# Side-chain swaps in a minibinder against endonuclease YncB

The binder covers a highly charged surface of endonuclease YncB, a thermonuclease-family protein from Pseudomonadota. Strands, loops and helices all contribute to this patch, where arginines lie among acidic residues and a few exposed hydrophobic side chains.

Target sequence: MAVAQYDWSGNAGRMGDEAATPAPIANSRNISGRATVIDGDTLAVAGHRARIRLFGIDAPESSQPCLDGKGRRYDCGGRATASLAQLIGRDGNVVCRTKDVDAYQRLVAECGTAAGVSLNREMVRAGWAIDYVRYSGGRYSVEQRDARIARRGLWAGTFDAPAEWRQRSLK

Starting binder sequence: MTYEELMKALEEAIKEVDIEKMKAFFKKYEDAVEAGELSPEQEAKLNKVISEGEDFIDEAEAAAAQ

In silico complex, binder last:
Amino acid sequence: MAVAQYDWSGNAGRMGDEAATPAPIANSRNISGRATVIDGDTLAVAGHRARIRLFGIDAPESSQPCLDGKGRRYDCGGRATASLAQLIGRDGNVVCRTKDVDAYQRLVAECGTAAGVSLNREMVRAGWAIDYVRYSGGRYSVEQRDARIARRGLWAGTFDAPAEWRQRSLK
Amino acid sequence: MTYEELMKALEEAIKEVDIEKMKAFFKKYEDAVEAGELSPEQEAKLNKVISEGEDFIDEAEAAAAQ
């Protein structure tokens, strides 16, 4: 099943590579630099105009309600954003390997720290994103199960999968 | 374009699930950023609405393809 992310990827001149970006290797486009976290699955990298959407994971939306382990509402979107910032750490540097470019010229990528820590995988392991199986094919299912069993993050309480929440919000 | 006009255009594109309106919005948004017409706080607010809107439109398109 193909995703509908084609057709605008070829003409993003203003969203194209900066002159300072090194020439990419034919089998990947590596983007690196200091990251700014936009939300739990989206970031920007200094020196690059394209935003990065973390491949294969789905974090709660800022308006999405979540309940904690005591049934109380809390800002799970904000917690997911903070978790991603914490994983990146104080120096703020990430390395991203692009897997695709979507209809909005976002780079759909797997990203990590210089130490080799995968942001995509660790967001799921921490329980602040879920495995987005439609895109990942189940790549992060082990990390999700570990988070669920340990009741980490979202799994300490009650939440809708972000895709299900978006569906209901579209009406 | 002012921040208010940009936010209105963005919200309309999302509400209508309209990729072409999103592309038109991006052209204007990039121009405003290059011209220094938005505060860092205004850019942050727009970027957050952009990111959530893109995921909503992608979800709507995936559902329609089912």

The 66-residue binder meets the target mainly through helix 3, with helix 2 alongside. Binder Glu54 forms salt bridges with target Arg51 and Arg106, and binder Asp55 with target Arg53 and Arg106. All structures here are computed, and each outcome is a prediction drawn from the modelled interface, not a measurement. Every round makes one swap in the running best and is compared with it.

## Round 1: leucine in place of Ala63

Binder Ala63, near the end of helix 3, only grazes target Gln167. With leucine here, predicted binding is improved, and the swap is carried forward. Leu63 rests against Gln167, so the longer side chain probably fills space that a methyl group leaves open.

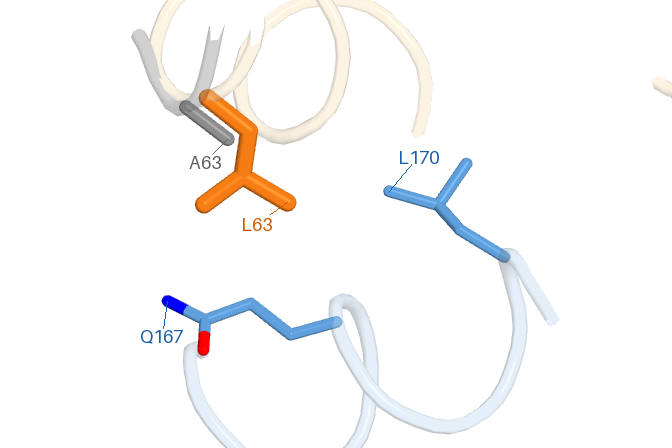
Leucine (orange) in place of binder Ala63 (gray), with target Gln167 and Leu170 in blue. The close-ups each come from a single predicted structure, whose polar contacts are dashed; some don't hold up in repeat predictions, and the text doesn't count them.

## Round 2: aspartate in place of Ser51

In helix 3, binder Ser51 sits against target Thr42 and hydrogen-bonds to it and to Asp39. Aspartate ranks far worse and is dropped. The binder can no longer be placed reliably, so there are no new contacts to read. A likely cause is that a hydrogen-bond donor gives way to a negative charge directly beside target Asp39.

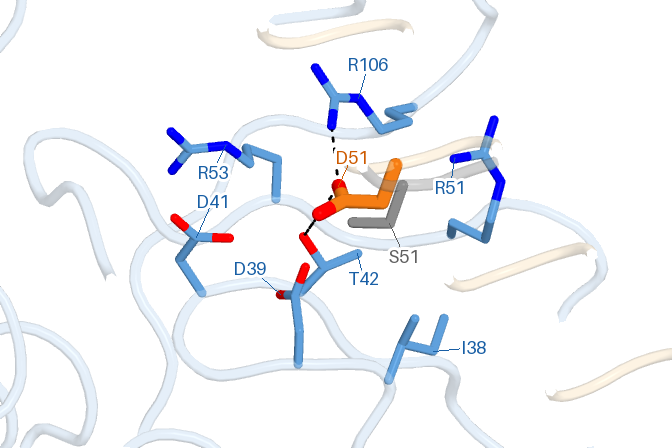
Aspartate in place of binder Ser51, with target residues including Asp39, Asp41, Thr42 and Arg51.

## Round 3: aspartate in place of Ile50

Binder Ile50, in helix 3, makes marginal contact with target Arg51. Predicted affinity decreases with aspartate, so isoleucine stays. Asp50 does form a salt bridge with Arg51, and binder Asp58 gains a hydrogen bond to target Tyr104. These gains do not explain the result; aspartate's poor fit to helices, or the cost of shedding its water, may outweigh them.

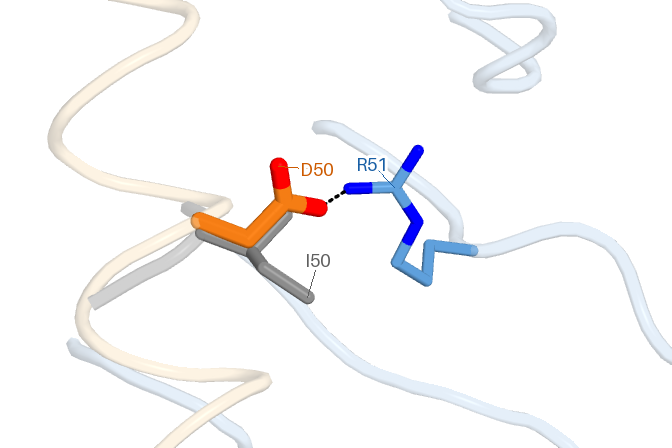
Aspartate in place of binder Ile50, with target Arg51.

## Round 4: threonine in place of Ser51

Threonine adds a methyl group beside the hydroxyl that binder Ser51 offers to target Asp39 and Thr42. The swap is predicted to impair binding and is set aside. Thr51 still touches Thr42, but trades the original hydrogen bonds for one to target Arg51. Together with round 2, this suggests a site suited to a small, precisely oriented hydroxyl.

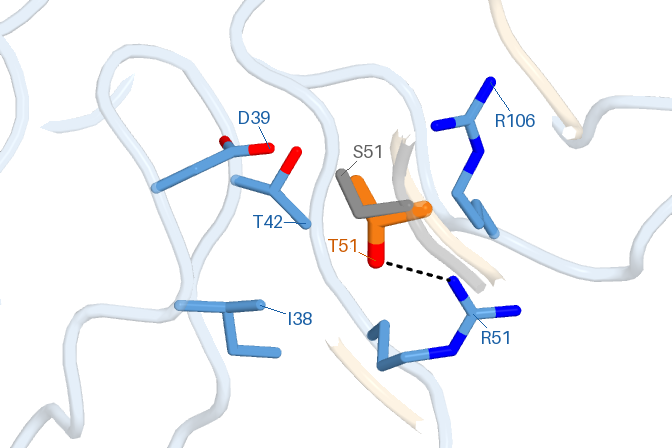
Threonine in place of binder Ser51, with target Ile38, Asp39, Thr42, Arg51 and Arg106.

## Round 5: valine in place of Ile57

Binder Ile57, in helix 3, lies against target Tyr104. Valine, one carbon smaller, ranks worse, and the running best stands. Val57 hardly reaches the tyrosine. Binder Ile19 picks up a contact with that residue, but apparently not enough to offset the looser fit.

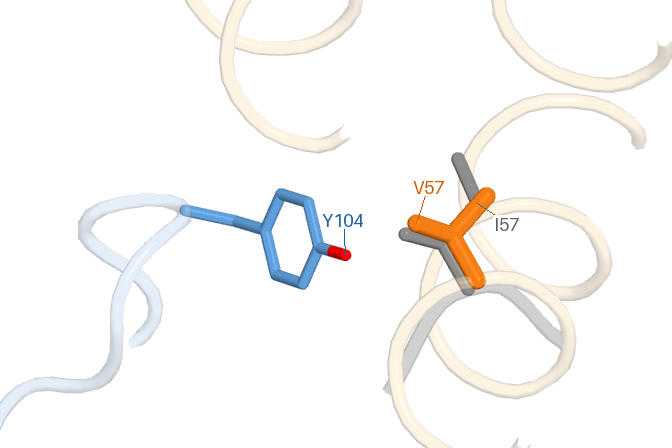
Valine in place of binder Ile57, with target Tyr104.

## Round 6: phenylalanine in place of Asp58

From helix 3, binder Asp58 forms a salt bridge with target Arg106 while lying near the like charge of target Asp102. With phenylalanine, predicted binding is greatly reduced, and the swap is discarded. No dependable bound arrangement emerges. Losing the salt bridge and forcing a bulky ring into a charged site may both contribute.

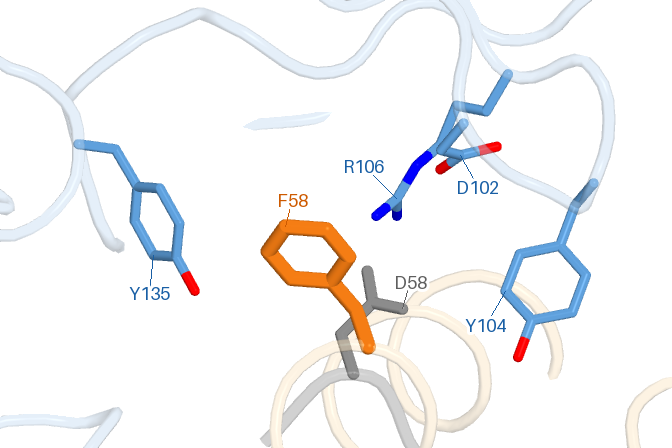
Phenylalanine in place of binder Asp58, with target Asp102, Tyr104, Arg106 and Tyr135.

## Round 7: glycine in place of Ala62

In the running best, binder Ala62, late in helix 3, just brushes target Arg134. Predicted affinity decreases with glycine, and alanine is retained. The faint contact persists and binder Asp58 now touches target Tyr104, so the contacts offer no clear explanation. Glycine's flexibility may destabilize the helix.

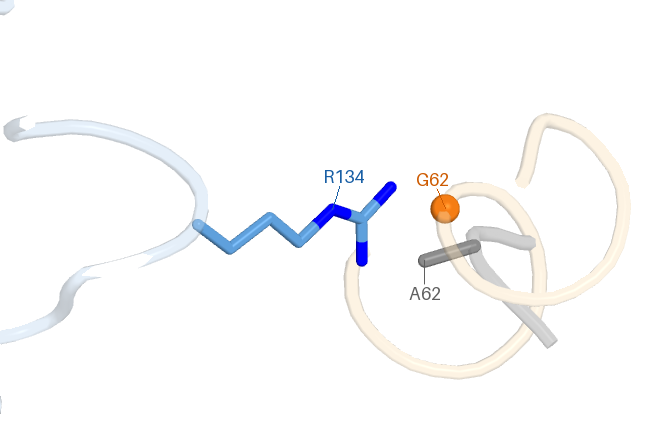
Glycine in place of binder Ala62, with target Arg134.

## Round 8: leucine in place of Ala44

Binder Ala44, early in helix 3, has no lasting contact with the target. Leucine ranks far better and joins Leu63 in the running best. Leu44 reaches target Ile38, on a strand, while binder Ile19 settles against target Tyr104. Pairing the aliphatic side chains probably buries exposed hydrophobic surface and secures this end of the helix.

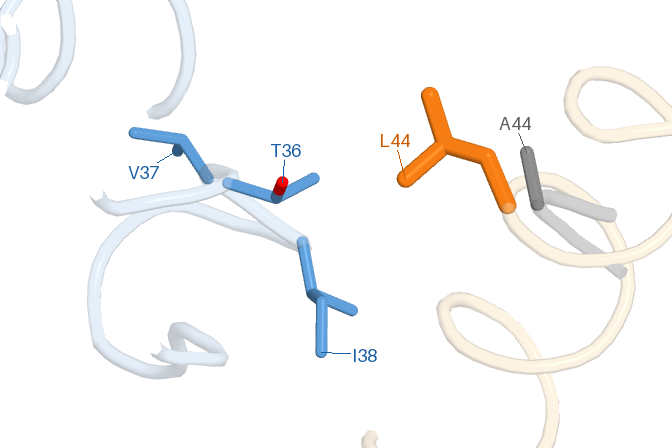
Leucine in place of binder Ala44, with target Thr36, Val37 and Ile38.

## Round 9: asparagine in place of Asp58

Asparagine is a neutral match in size for binder Asp58, which pairs with target Arg106 near target Asp102. Predicted binding is reduced, so aspartate remains.

Asn58 leans on target Tyr104, and the salt bridge is gone. Binder Ile19 and Phe26 lose their contacts with target Tyr104 and Arg51, respectively. Binder Lys48 gains a hydrogen bond to the target Ile38 backbone, and binder Glu52 exchanges one to the target Ser62 backbone for one to Ser63. Both replacements for Asp58 remove its charge, suggesting that attraction to Arg106 outweighs repulsion from Asp102.

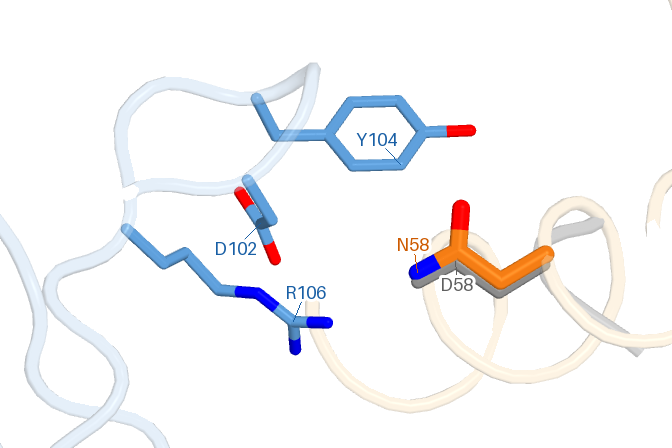
Asparagine in place of binder Asp58, with target Asp102, Tyr104 and Arg106.

## Round 10: glutamate in place of Phe26

Binder Phe26, in helix 2, rests on target Arg51 in the running best. Predicted affinity increases with glutamate, which is carried forward with Leu44 and Leu63.

Glu26 forms a salt bridge with Arg51. Binder Lys48 also gains a hydrogen bond to the target Ile38 backbone, while binder Glu52 bonds to target Ser63 and gives up its packing and backbone bond with Ser62. Similar shifts accompany the poorer variant in round 9, so the new charge pair is the likelier cause. Round 3 also bridges to Arg51, which suggests that the position and reach of the acid matter.

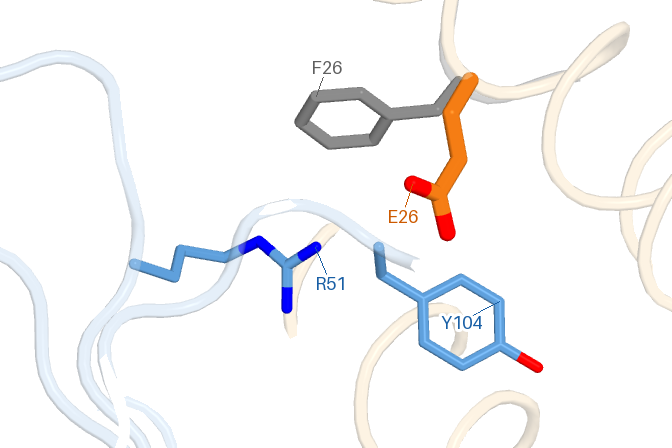
Glutamate in place of binder Phe26, with target Arg51 and Tyr104.

## Round 11: aspartate in place of Glu52

Binder Glu52, in helix 3, hydrogen-bonds to Ser62 and Ser63 in a target loop and touches the similarly charged Glu61. With aspartate, predicted binding is essentially unchanged, and the running best keeps glutamate. Asp52 still touches Glu61 and bonds to the side chain and backbone of Ser62, but leaves Ser63 and lies near target Asp39. The two arrangements seem roughly equivalent.

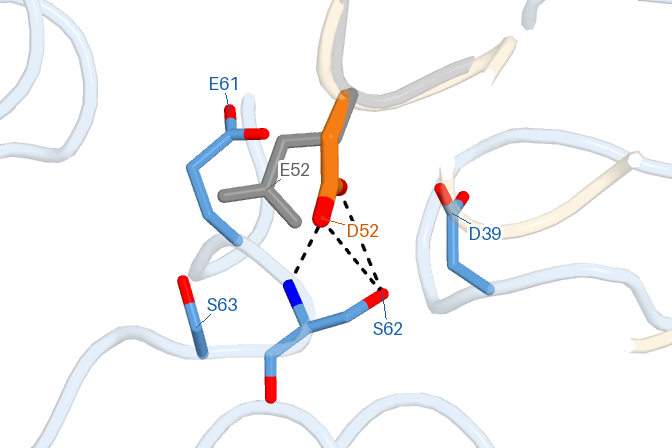
Aspartate in place of binder Glu52, with target Asp39, Glu61, Ser62 and Ser63.

## Round 12: tryptophan in place of Glu59

Binder Glu59, in helix 3, forms salt bridges with target Arg134 and Arg166 and hydrogen bonds with Tyr132 and Gln167. It also nestles among target Ala163, Arg166, Gln167 and Leu170. Tryptophan is predicted to impair binding severely and is not kept.

Trp59 lies against Arg166, Gln167 and Leu170 but makes none of the polar links. Binder Asp55 gains a salt bridge to Arg166, while binder Leu44 and Lys48 lose their hold on target Ile38. The large ring probably both dismantles the charged network and shifts the helix.

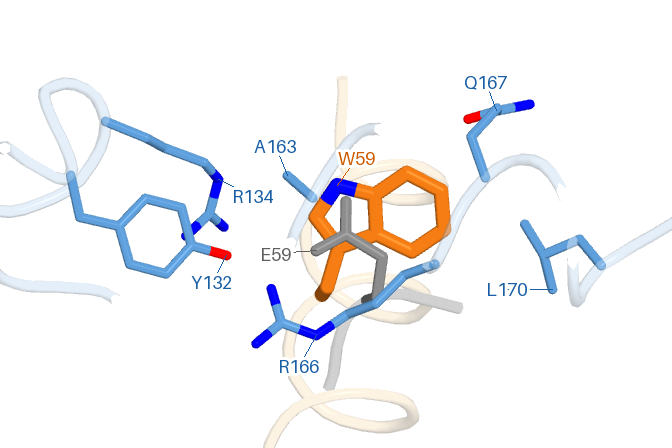
Tryptophan in place of binder Glu59, with target residues including Tyr132, Arg134, Arg166 and Gln167.

## Round 13: glutamine in place of Glu59

Glutamine keeps the shape of binder Glu59 without the charge that pairs with target Arg134 and Arg166. It ranks worse, leaving the running best as it is. Gln59 touches target Ala163 and hydrogen-bonds to its backbone and to Arg166, but lacks the salt bridges and the bonds to Tyr132 and Gln167. The loss is milder than with tryptophan, suggesting that both charge and fit count.

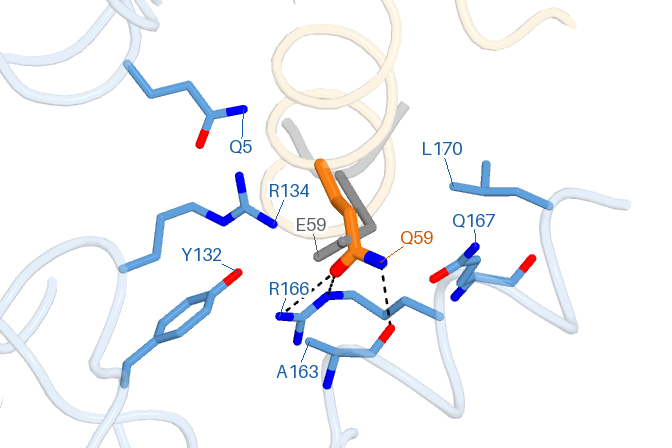
Glutamine in place of binder Glu59, with target residues including Arg134, Ala163, Arg166 and Gln167.

## Round 14: tyrosine in place of Glu52

Binder Glu52 lies against target Glu61 and bonds to Ser62 and Ser63. With tyrosine, predicted affinity decreases sharply, and glutamate stays. Tyr52 contacts target Glu61, Trp165 and Arg166 but bonds to neither serine. Binder Glu59 loses packing against target Arg166 and Leu170, and binder Ala60 against Leu170. Since aspartate is tolerated, the likely problems are the lost loop hydrogen bonds and crowding by the ring.

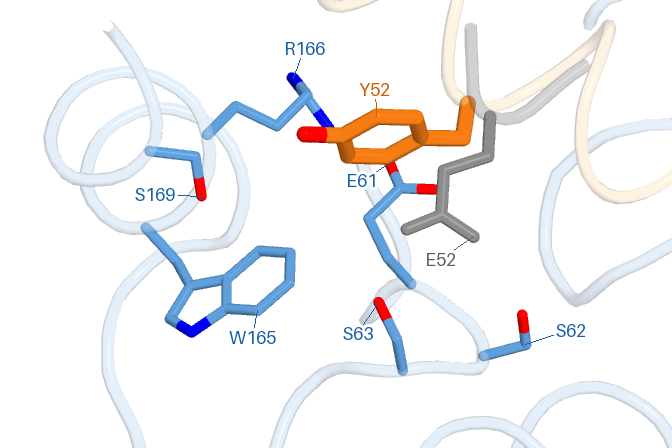
Tyrosine in place of binder Glu52, with target residues including Glu61, Ser62, Ser63, Trp165 and Arg166.

## Round 15: aspartate in place of Lys23

In the running best, binder Lys23 extends from helix 2 to touch target Ala103. Aspartate ranks far worse and is dropped. Asp23 has no stable target contact, binder Met22 leaves target Tyr104, and binder Asp58 loses its salt bridge with target Arg106.

New contacts from binder Ile50 to target Arg51, and from binder Ile57 and the Asp58 backbone to Tyr104, apparently do not compensate. Reversing the charge may unsettle the binder's acidic face, including Asp58.

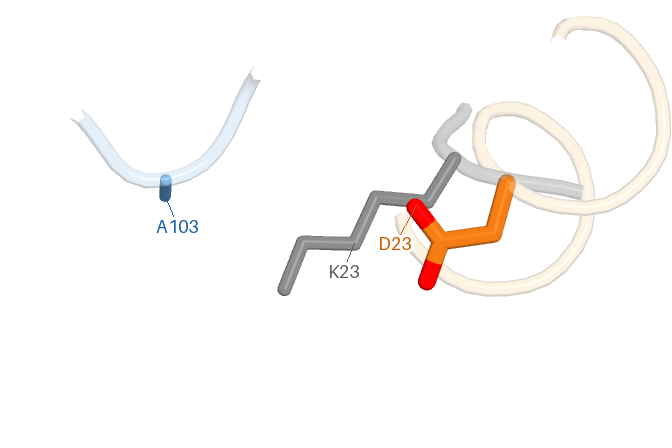
Aspartate in place of binder Lys23, with target Ala103.

## Round 16: tryptophan in place of Phe56

Binder Phe56, in helix 3, covers Ser169 and Leu170 on a target helix. Predicted binding is reduced with tryptophan, so phenylalanine remains. Trp56 keeps those contacts and adds target Trp165 and Arg166, while binder Glu52 moves a hydrogen bond from target Ser63 to the Ser62 backbone. The contacts do not clearly explain the decline, though the larger ring may fit with some strain.

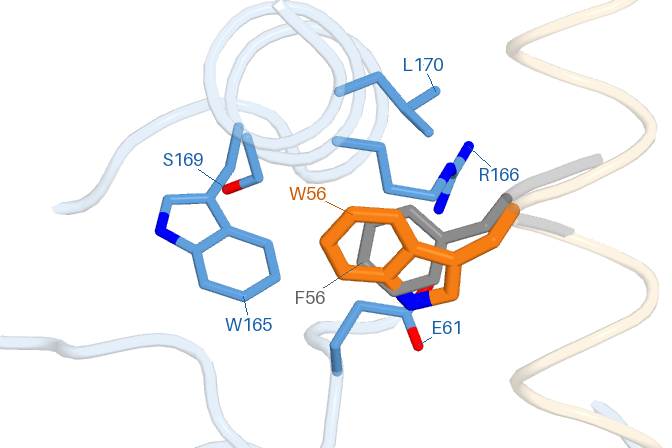
Tryptophan in place of binder Phe56, with target Glu61, Trp165, Arg166, Ser169 and Leu170.

## The design with Glu26, Leu44 and Leu63

The overall best has glutamate in place of Phe26 and leucine in place of both Ala44 and Ala63. It ranks far better than the start, and its interface is predicted with confidence.

Final binder sequence: MTYEELMKALEEAIKEVDIEKMKAFEKKYEDAVEAGELSPEQELKLNKVISEGEDFIDEAEALAAQ

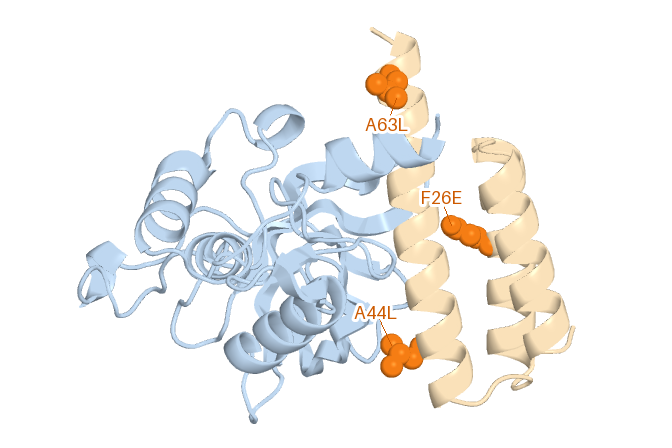
The whole final complex, with the target in pale blue, the binder in pale orange and the side chains that differ from the start as orange spheres.

## What this target wants from a binder

The predictions favor well-placed acids facing the target's arginines: binder Glu59 at Arg134 and Arg166, Asp58 at Arg106, and Glu26 at Arg51. Binder Glu54 and Asp55 share in this network, although no swap tests them. Among the binder's hydrogen-bonding positions, 51 favors serine for target Asp39 and Thr42, while 52 accepts either acid against the target's serine-bearing loop.

Around this polar center, the models favor hydrophobic side chains long enough to reach their partners. Binder Leu44 on target Ile38 gives the largest predicted gain, supported by Ile57 on target Tyr104, Phe56 on target Leu170 and Leu63 on target Gln167. Binder Lys23 is preferred over aspartate, and Ala62 over glycine.

The predictions argue against aromatic rings at binder positions 52, 58 and 59, neutral amides at 58 and 59, and aspartate at 23, 50 or 51. Even the conservative Thr51, Trp56 and Val57 rank worse. An added contact or salt bridge appears to help only when the side chain suits its position and leaves the surrounding network largely intact.